# Nanobody design against bacterial fatty-acid oxidation protein subunit alpha

Target sequence: MESKINYETCIKKILSEYSNYKTEWSDIKLIFDDDRKHYLIVRVGWYNQKRIHTCLIHIDVCGDTIIIQENNTENLIDIELVKLGVSKDKITFGFLPPEIQQH

Starting nanobody, numbered sequentially like the target: QVQLQESGGGLVQAGGSLRLSCAVSGITLKYAKIYWYRQAPGKQRELVAIIIAGGREFYADSAKGRFTISRDNTKNTVYLQMDNLKPEDTAVYYCNAERFGLRYWGQGTQVTVSS

This is the structural model for those sequences.
Amino acid sequence: MESKINYETCIKKILSEYSNYKTEWSDIKLIFDDDRKHYLIVRVGWYNQKRIHTCLIHIDVCGDTIIIQENNTENLIDIELVKLGVSKDKITFGFLPPEIQQH
Amino acid sequence: QVQLQESGGGLVQAGGSLRLSCAVSGITLKYAKIYWYRQAPGKQRELVAIIIAGGREFYADSAKGRFTISRDNTKNTVYLQMDNLKPEDTAVYYCNAERFGLRYWGQGTQVTVSS
């Protein structure tokens, strides 16, 4: 039987697998704000006296749309969401300027 | 130190083709977003094409069907293939790399399309 796609569940499933991006010098923080629908992966640490604090992935849910606000990985998050059943038309890239037609 | 160097610009007749290159050093291209912008005299800089990490390409309407962005990670170089050039494509073309919220610009290469 078909069930409704829960965007937040799909997003958390994908992002939770990024725990393995932990390195000897950095940790991965999973930041899931279900109230405001913000989902982030942040790398934090220190390497050779250099501070590591960077957003790897930032996804928002706004209404019935998933907005990929940032992706600093080589993985195609939109393709991963589509594999979980999210419609391609419901996914946008927030880092693209408005003059780029996405759909 | 991050450096971007554009090349391949020049004078070409309308209908012709050029291939621009952007050689990148100081960061690994594989994980960056790379943009091509252009700026004609007296106009605002406008986006032409983007290639993101993972290799997806996006184009402004003015470039769709005529321009192709690509990259070669082994040479750490991004290309803009420009076909069926028109006089309105005349501009300085800039590459821009973005990684972890930081942006790095090249000096630009002039493209001039004569009628």

All structures and binding outcomes here come from computational prediction, not measurement.

## Step 1

What happens to predicted affinity when the binder takes K to W at position 33, I to K at 52 and R to M at 56?

It falls sharply against the template, the best design so far, which here is the starting nanobody. The template's K33 and R56 form salt bridges with target E70 and D78, while K33 and I52 pack against target F95. The variant has no reliable pose, plausibly because both bridges go and a charge arrives beside an aromatic ring.

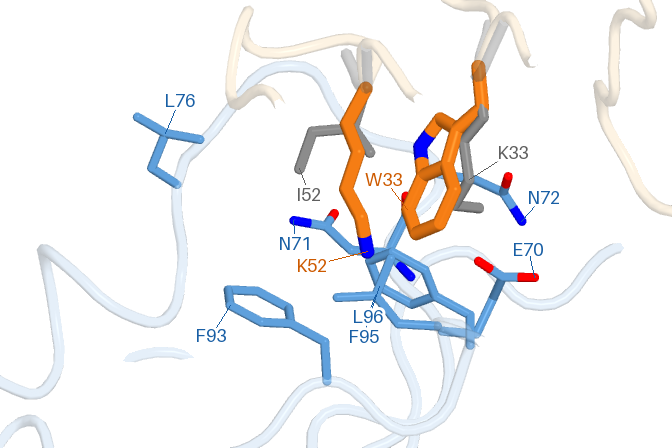
Binder W33 and K52 overlaid on the earlier pose near target E70 and F95, with old side chains gray, new ones orange and target residues blue. Dashes in these pictures mark polar contacts in a single prediction; the text goes by what most predictions agree on, which may be fewer bonds.

## Step 2

How should a binder with Y to W at position 31, A to F at 53 and F to M at 100 rank in predicted binding?

Far below the template. Binder Y31 rests against target E74, A53 grazes the same loop, and F100 lies on target T54 and N72. No dependable complex emerges; added bulk or the lost F100 ring could be responsible.

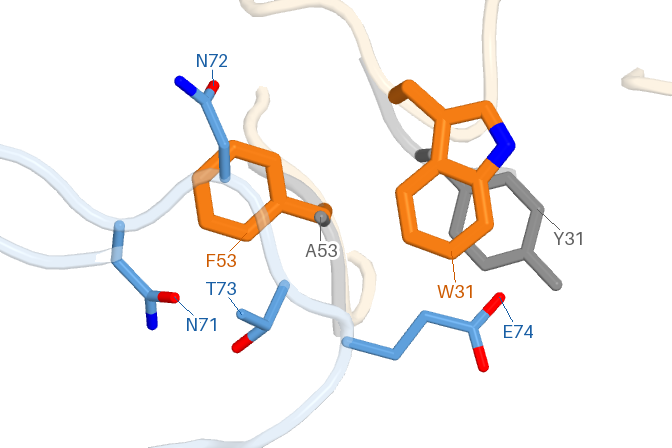
Binder substitutions at 31 and 53 near target N72, T73 and E74.

## Step 3

Do F to D at binder position 58 and Y to W at 59 reduce predicted affinity?

Yes, greatly, and the pose becomes uncertain. Binder F58 covers target F93, L96 and I100, whereas Y59 only brushes I100. Aspartate probably suits this hydrophobic patch poorly, since burying its charge costs hydration.

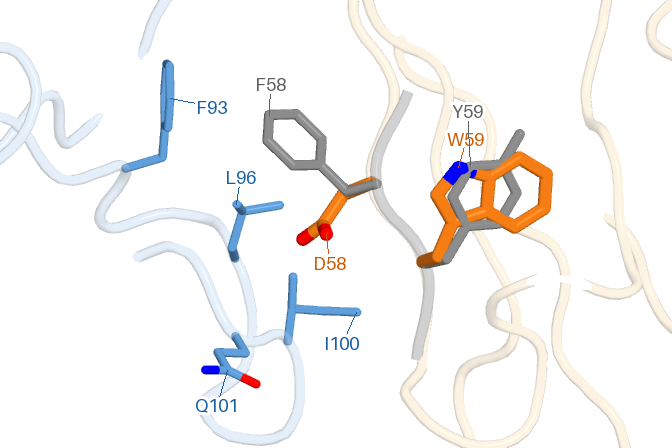
Binder D58 and W59 overlaid on the earlier pose near target F93, L96 and I100.

## Step 4

A colleague expects weaker binding from Y to L at binder position 31, F to Y at 58 and F to Y at 100. Does the prediction agree?

Yes, modelled binding is far weaker. These residues meet target E74, the L96 patch and T54/N72, respectively. Two substitutions merely add a hydroxyl, yet no trustworthy pose results, and the contacts do not explain why.

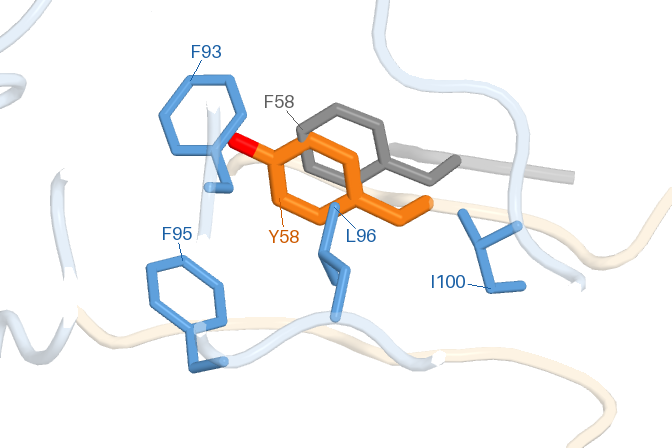
F to Y at binder position 58, near target F93, L96 and I100.

## Step 5

What happens to computed affinity with I to D at binder position 52, R to M at 56 and Y to F at 59?

It drops steeply, with no convincing pose. Aspartate replaces a hydrophobic partner of target F95, and methionine cannot form a salt bridge with target D78. Either may matter more than the hydroxyl lost from peripheral Y59.

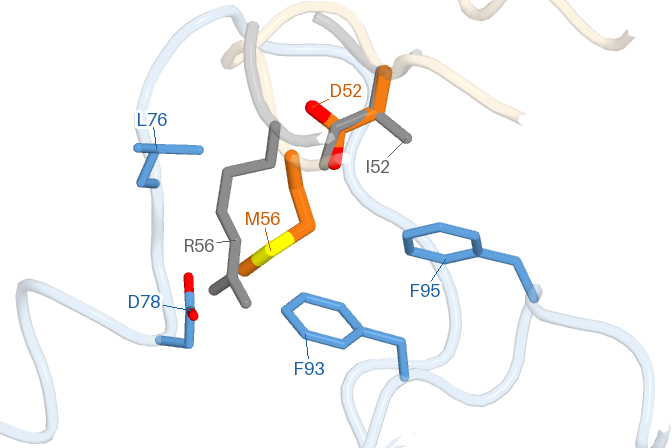
Binder D52 and M56 overlaid on the earlier pose near target D78 and F95.

## Step 6

Where does a binder with I to L at position 52, A to I at 53 and F to L at 100 rank in predicted binding?

Far beneath the template. All three stay hydrophobic, but the shapes facing target F95, the E74 loop and T54/N72 change. Shape may therefore matter, though without a credible pose no single substitution can be blamed.

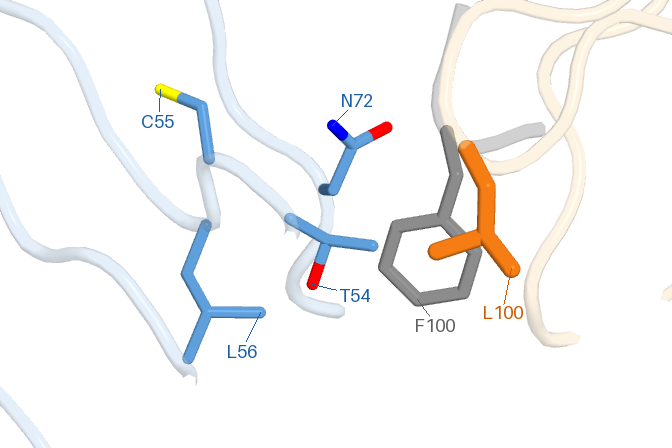
Binder L100 overlaid on the earlier pose near target T54 and N72.

## Step 7

Do F to G at binder position 58 and Y to T at 59 lower expected affinity?

Yes, by a wide margin, and the binder finds no reliable placement. Glycine has no side chain to cover target F93, L96 and I100, which likely costs more than changing the marginal contact at 59.

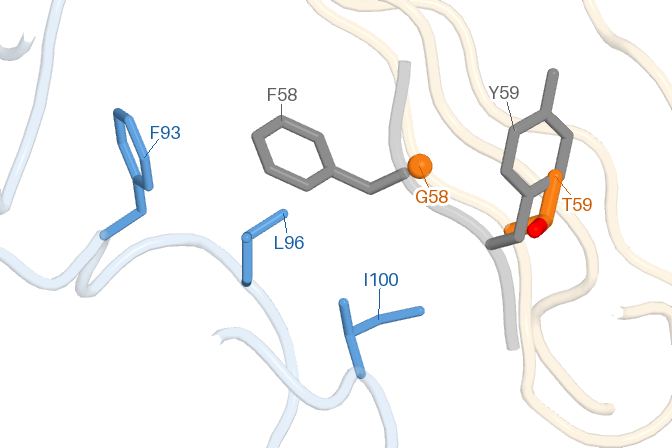
Binder G58 and T59 overlaid on the earlier pose near target F93, L96 and I100.

## Step 8

Is a colleague correct that Y to N at binder position 31 and G to I at 54 weaken modelled binding?

Yes, severely. Binder Y31 packs on target E74, and G54 just reaches E74 and L76. Asparagine offers less packing surface, while branched isoleucine may strain the binder's loop, but the pose is too uncertain to tell.

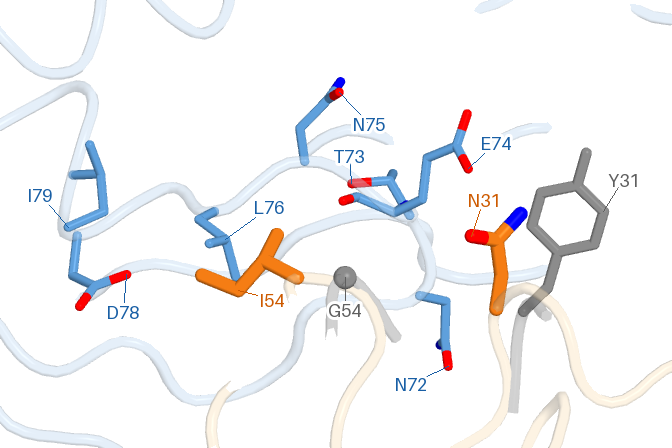
Binder N31 and I54 overlaid on the earlier pose near target E74 and L76.

## Step 9

How does predicted affinity respond to K to G at binder position 30 and I to K at 52?

It falls a long way, leaving no dependable pose. Glycine gives up the salt bridge to target E74, and lysine again brings charge beside target F95. Both are plausible causes.

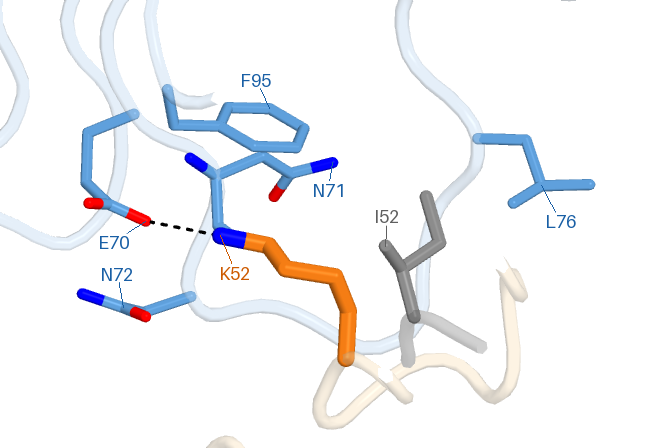
I to K at binder position 52, near target E70, L76 and F95.

## Step 10

How do I to T at binder position 52, A to I at 53 and E to W at 98 rank in computed binding?

Far below the template, with the pose unresolved. Replacing binder E98 removes a like charge near target E70, but any benefit is hidden. Tryptophan adds bulk, as does isoleucine beside the target's E74 loop, and threonine offers target F95 less hydrophobic surface.

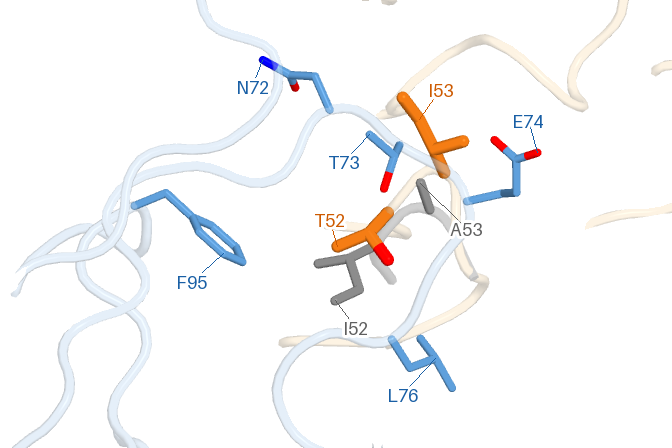
Binder substitutions at 52 and 53 near target E74, L76 and F95.

## Step 11

Do Y to L at binder position 31, G to Q at 54 and F to Y at 58 reduce predicted affinity?

No, it rises, and this variant becomes the template. Where glycine made only slight contact, Q54 hydrogen-bonds to the backbone of target T73 and packs against E74 and L76. Binder L31 reaches target T73 as well as E74, Y58 keeps L96 and I100 but leaves F93, and binder I50 gains target P97.

L31 and Y58 also appear in step 4, so Q54 is a plausible source of the gain, its amide suiting an exposed backbone. However, the two variants also differ at position 100.

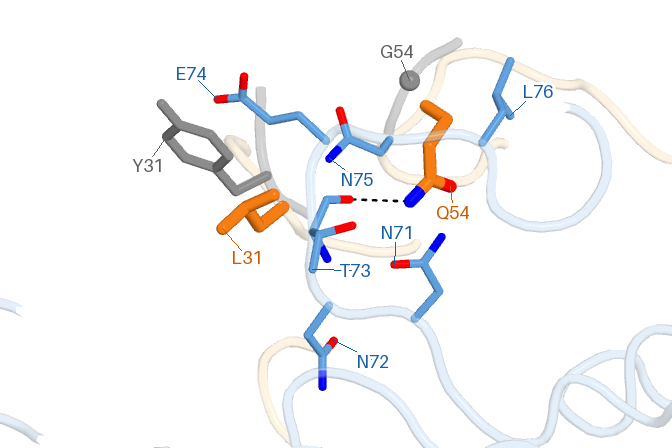
Binder substitutions at 31 and 54 near target T73, E74 and L76.

## Step 12

A colleague thinks K to R at binder position 33 weakens binding. Does the prediction bear that out?

No, modelled binding is far stronger, and R33 joins the template. Like lysine, it forms a salt bridge with target E70 and packs on F95; binder Y35 now also meets target P97. This isolated substitution suggests that the broad, flat guanidinium group serves a carboxylate and a neighbouring ring better than lysine's compact tip.

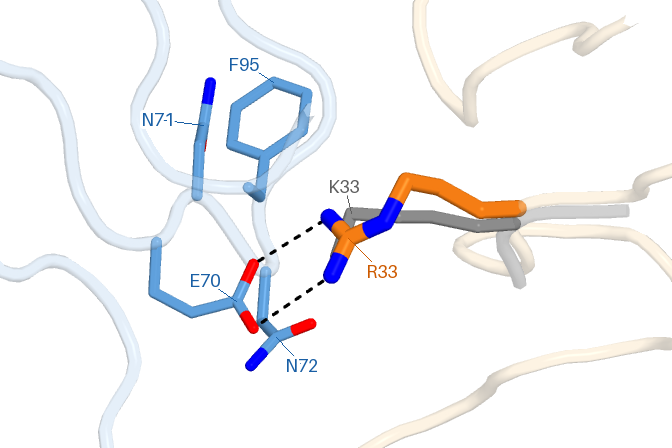
K to R at binder position 33, near target E70 and F95.

## Step 13

What happens to expected affinity with R to V at binder position 56 and F to Y at 100?

It falls, so the template stands. Binder R56 lies along target L76 and pairs with D78; short, neutral valine loses the bridge and scarcely reaches L76. Binder Y100 retains target T54 and N72, making position 56 the likelier cause, though the added hydroxyl is not cleared.

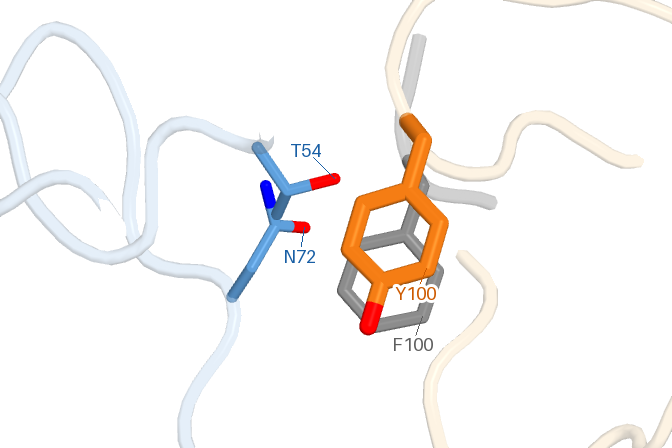
F to Y at binder position 100, near target T54 and N72.

## Step 14

Where do K to R at binder position 30 and A to I at 53 place the design in predicted binding?

Above the template, and both are carried forward. R30 keeps the salt bridge to target E74 and adds packing against it. I53 packs on target N72 and E74, where alanine had no steady contact. Together they seem to outweigh binder L31's lost packing on T73 and E74. The presence of I53 in steps 6 and 10 shows that a poor combination need not rule out each member.

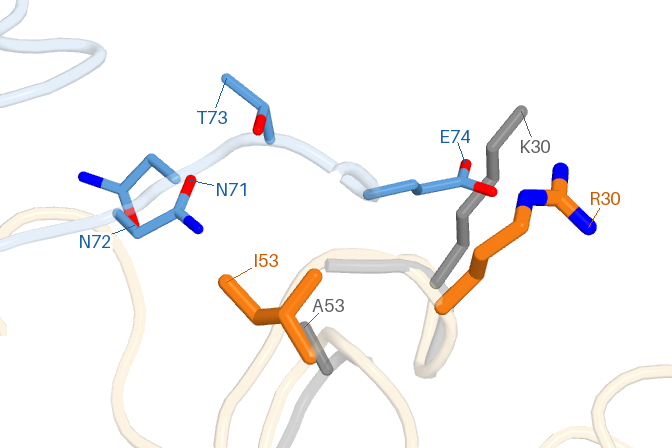
Binder substitutions at 30 and 53 near target N72 and E74.

## Step 15

Do L to Y at binder position 31, R to I at 33 and R to V at 56 reduce computed affinity?

Yes, drastically, and no reliable pose remains. Binder L31 hardly contacts target E74 by now, but the arginines pair with target E70 and D78. As in step 1, losing both salt bridges is the likeliest explanation.

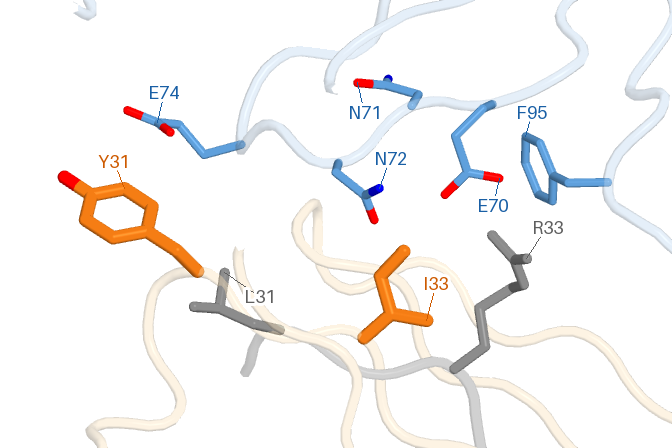
Binder substitutions at 31 and 33 near target E70, E74 and F95.

## Step 16

Would a colleague be correct to expect poorer binding from I to R at binder position 53?

Yes, predicted binding weakens, and I53 stays. Arginine keeps the contact with target N72 but loses E74 and forms no salt bridge. Binder R30 also stops packing on E74. Despite the nearby acid, this spot appears to prefer compact hydrophobic packing to another positive charge.

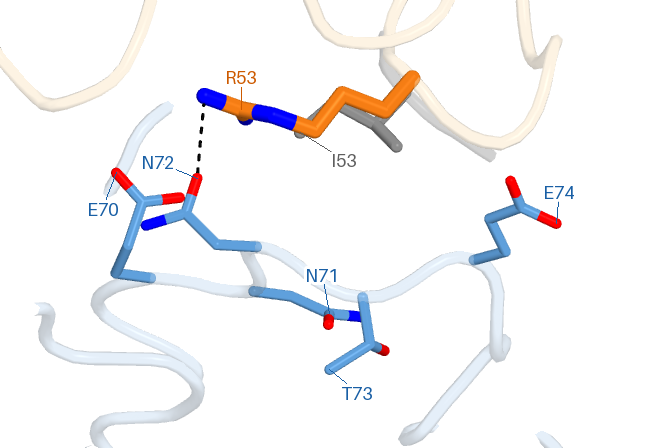
I to R at binder position 53, near target N72 and E74.

## Step 17

What becomes of modelled affinity with I to V at binder position 50, Y to Q at 58 and F to M at 100?

It falls heavily, with no trustworthy pose. Binder I50 packs on target P97 and I100, Y58 on L96 and I100, and F100 on T54 and N72. Shortening one side chain and removing two rings probably strips away too much packing surface.

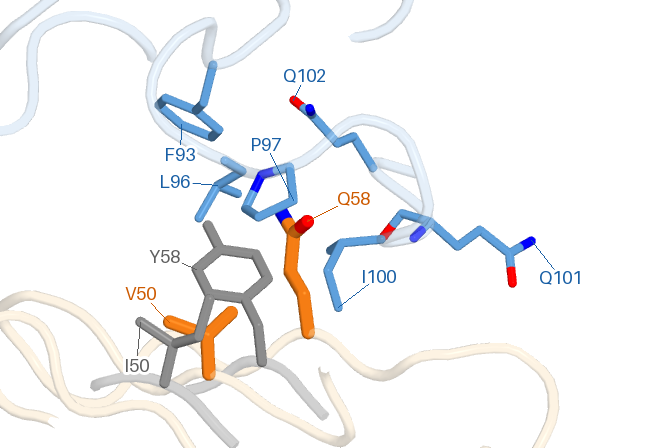
Binder substitutions at 50 and 58 near target L96, P97 and I100.

## Step 18

How does I to D at binder position 50 rank in predicted binding?

Far below the template, as this substitution alone leaves no convincing pose. Isoleucine sits against nonpolar target P97 and I100, where aspartate would presumably bury a charge without a partner.

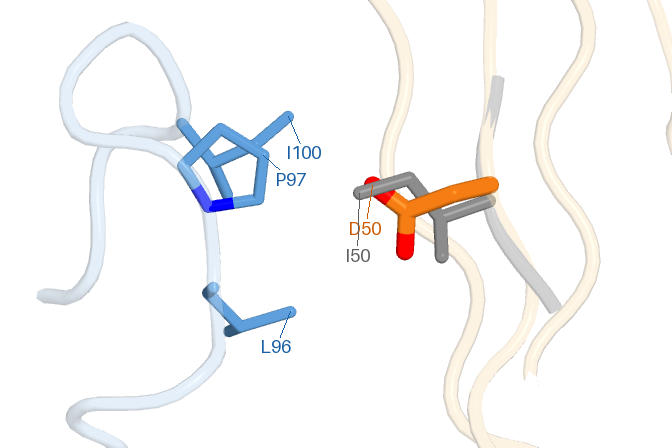
Binder D50 overlaid on the earlier pose near target L96, P97 and I100.

## The resulting design

The best design is the template from step 14, carrying R30, L31, R33, I53, Q54 and Y58. Its predicted binding is far better than the starting nanobody's, and its interface is modelled with confidence.

Final sequence: QVQLQESGGGLVQAGGSLRLSCAVSGITLRLARIYWYRQAPGKQRELVAIIIIQGREYYADSAKGRFTISRDNTKNTVYLQMDNLKPEDTAVYYCNAERFGLRYWGQGTQVTVSS

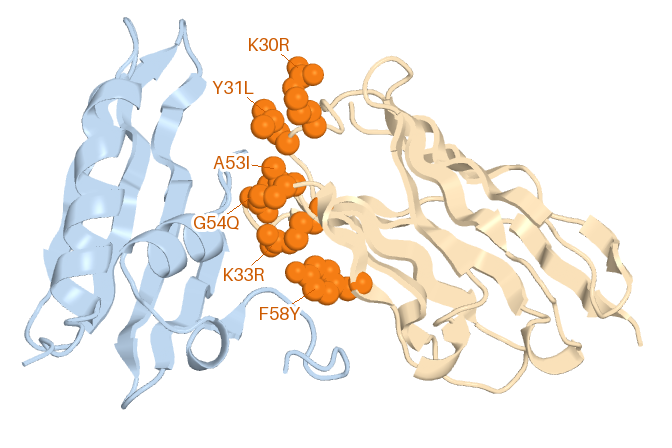
The final complex, with the target pale blue, the binder pale orange and side chains that differ from the start as orange spheres.

## What this target wants

The predictions favor positive partners for three target acids: binder R30 for E74, R33 for E70 and R56 for D78. Arginine at 33 has the clearest support.

They also favor nonpolar cover for the target's stretch from F95 to I100. Binder I52 meets F95, while Y35, L47, I50 and an aromatic ring at 58 cover the L96, P97 and I100 patch. Along the target's N71 to L76 loop, binder I53 supplies packing and Q54 hydrogen-bonds to the backbone of N71 and T73. Binder F100 rests on target T54 and N72.

The predictions disfavor aspartate at binder position 50 and arginine at 53, each tested alone. On weaker evidence from combined substitutions, they argue against removing the salt bridges, replacing I52 or F100, and losing the ring at 58.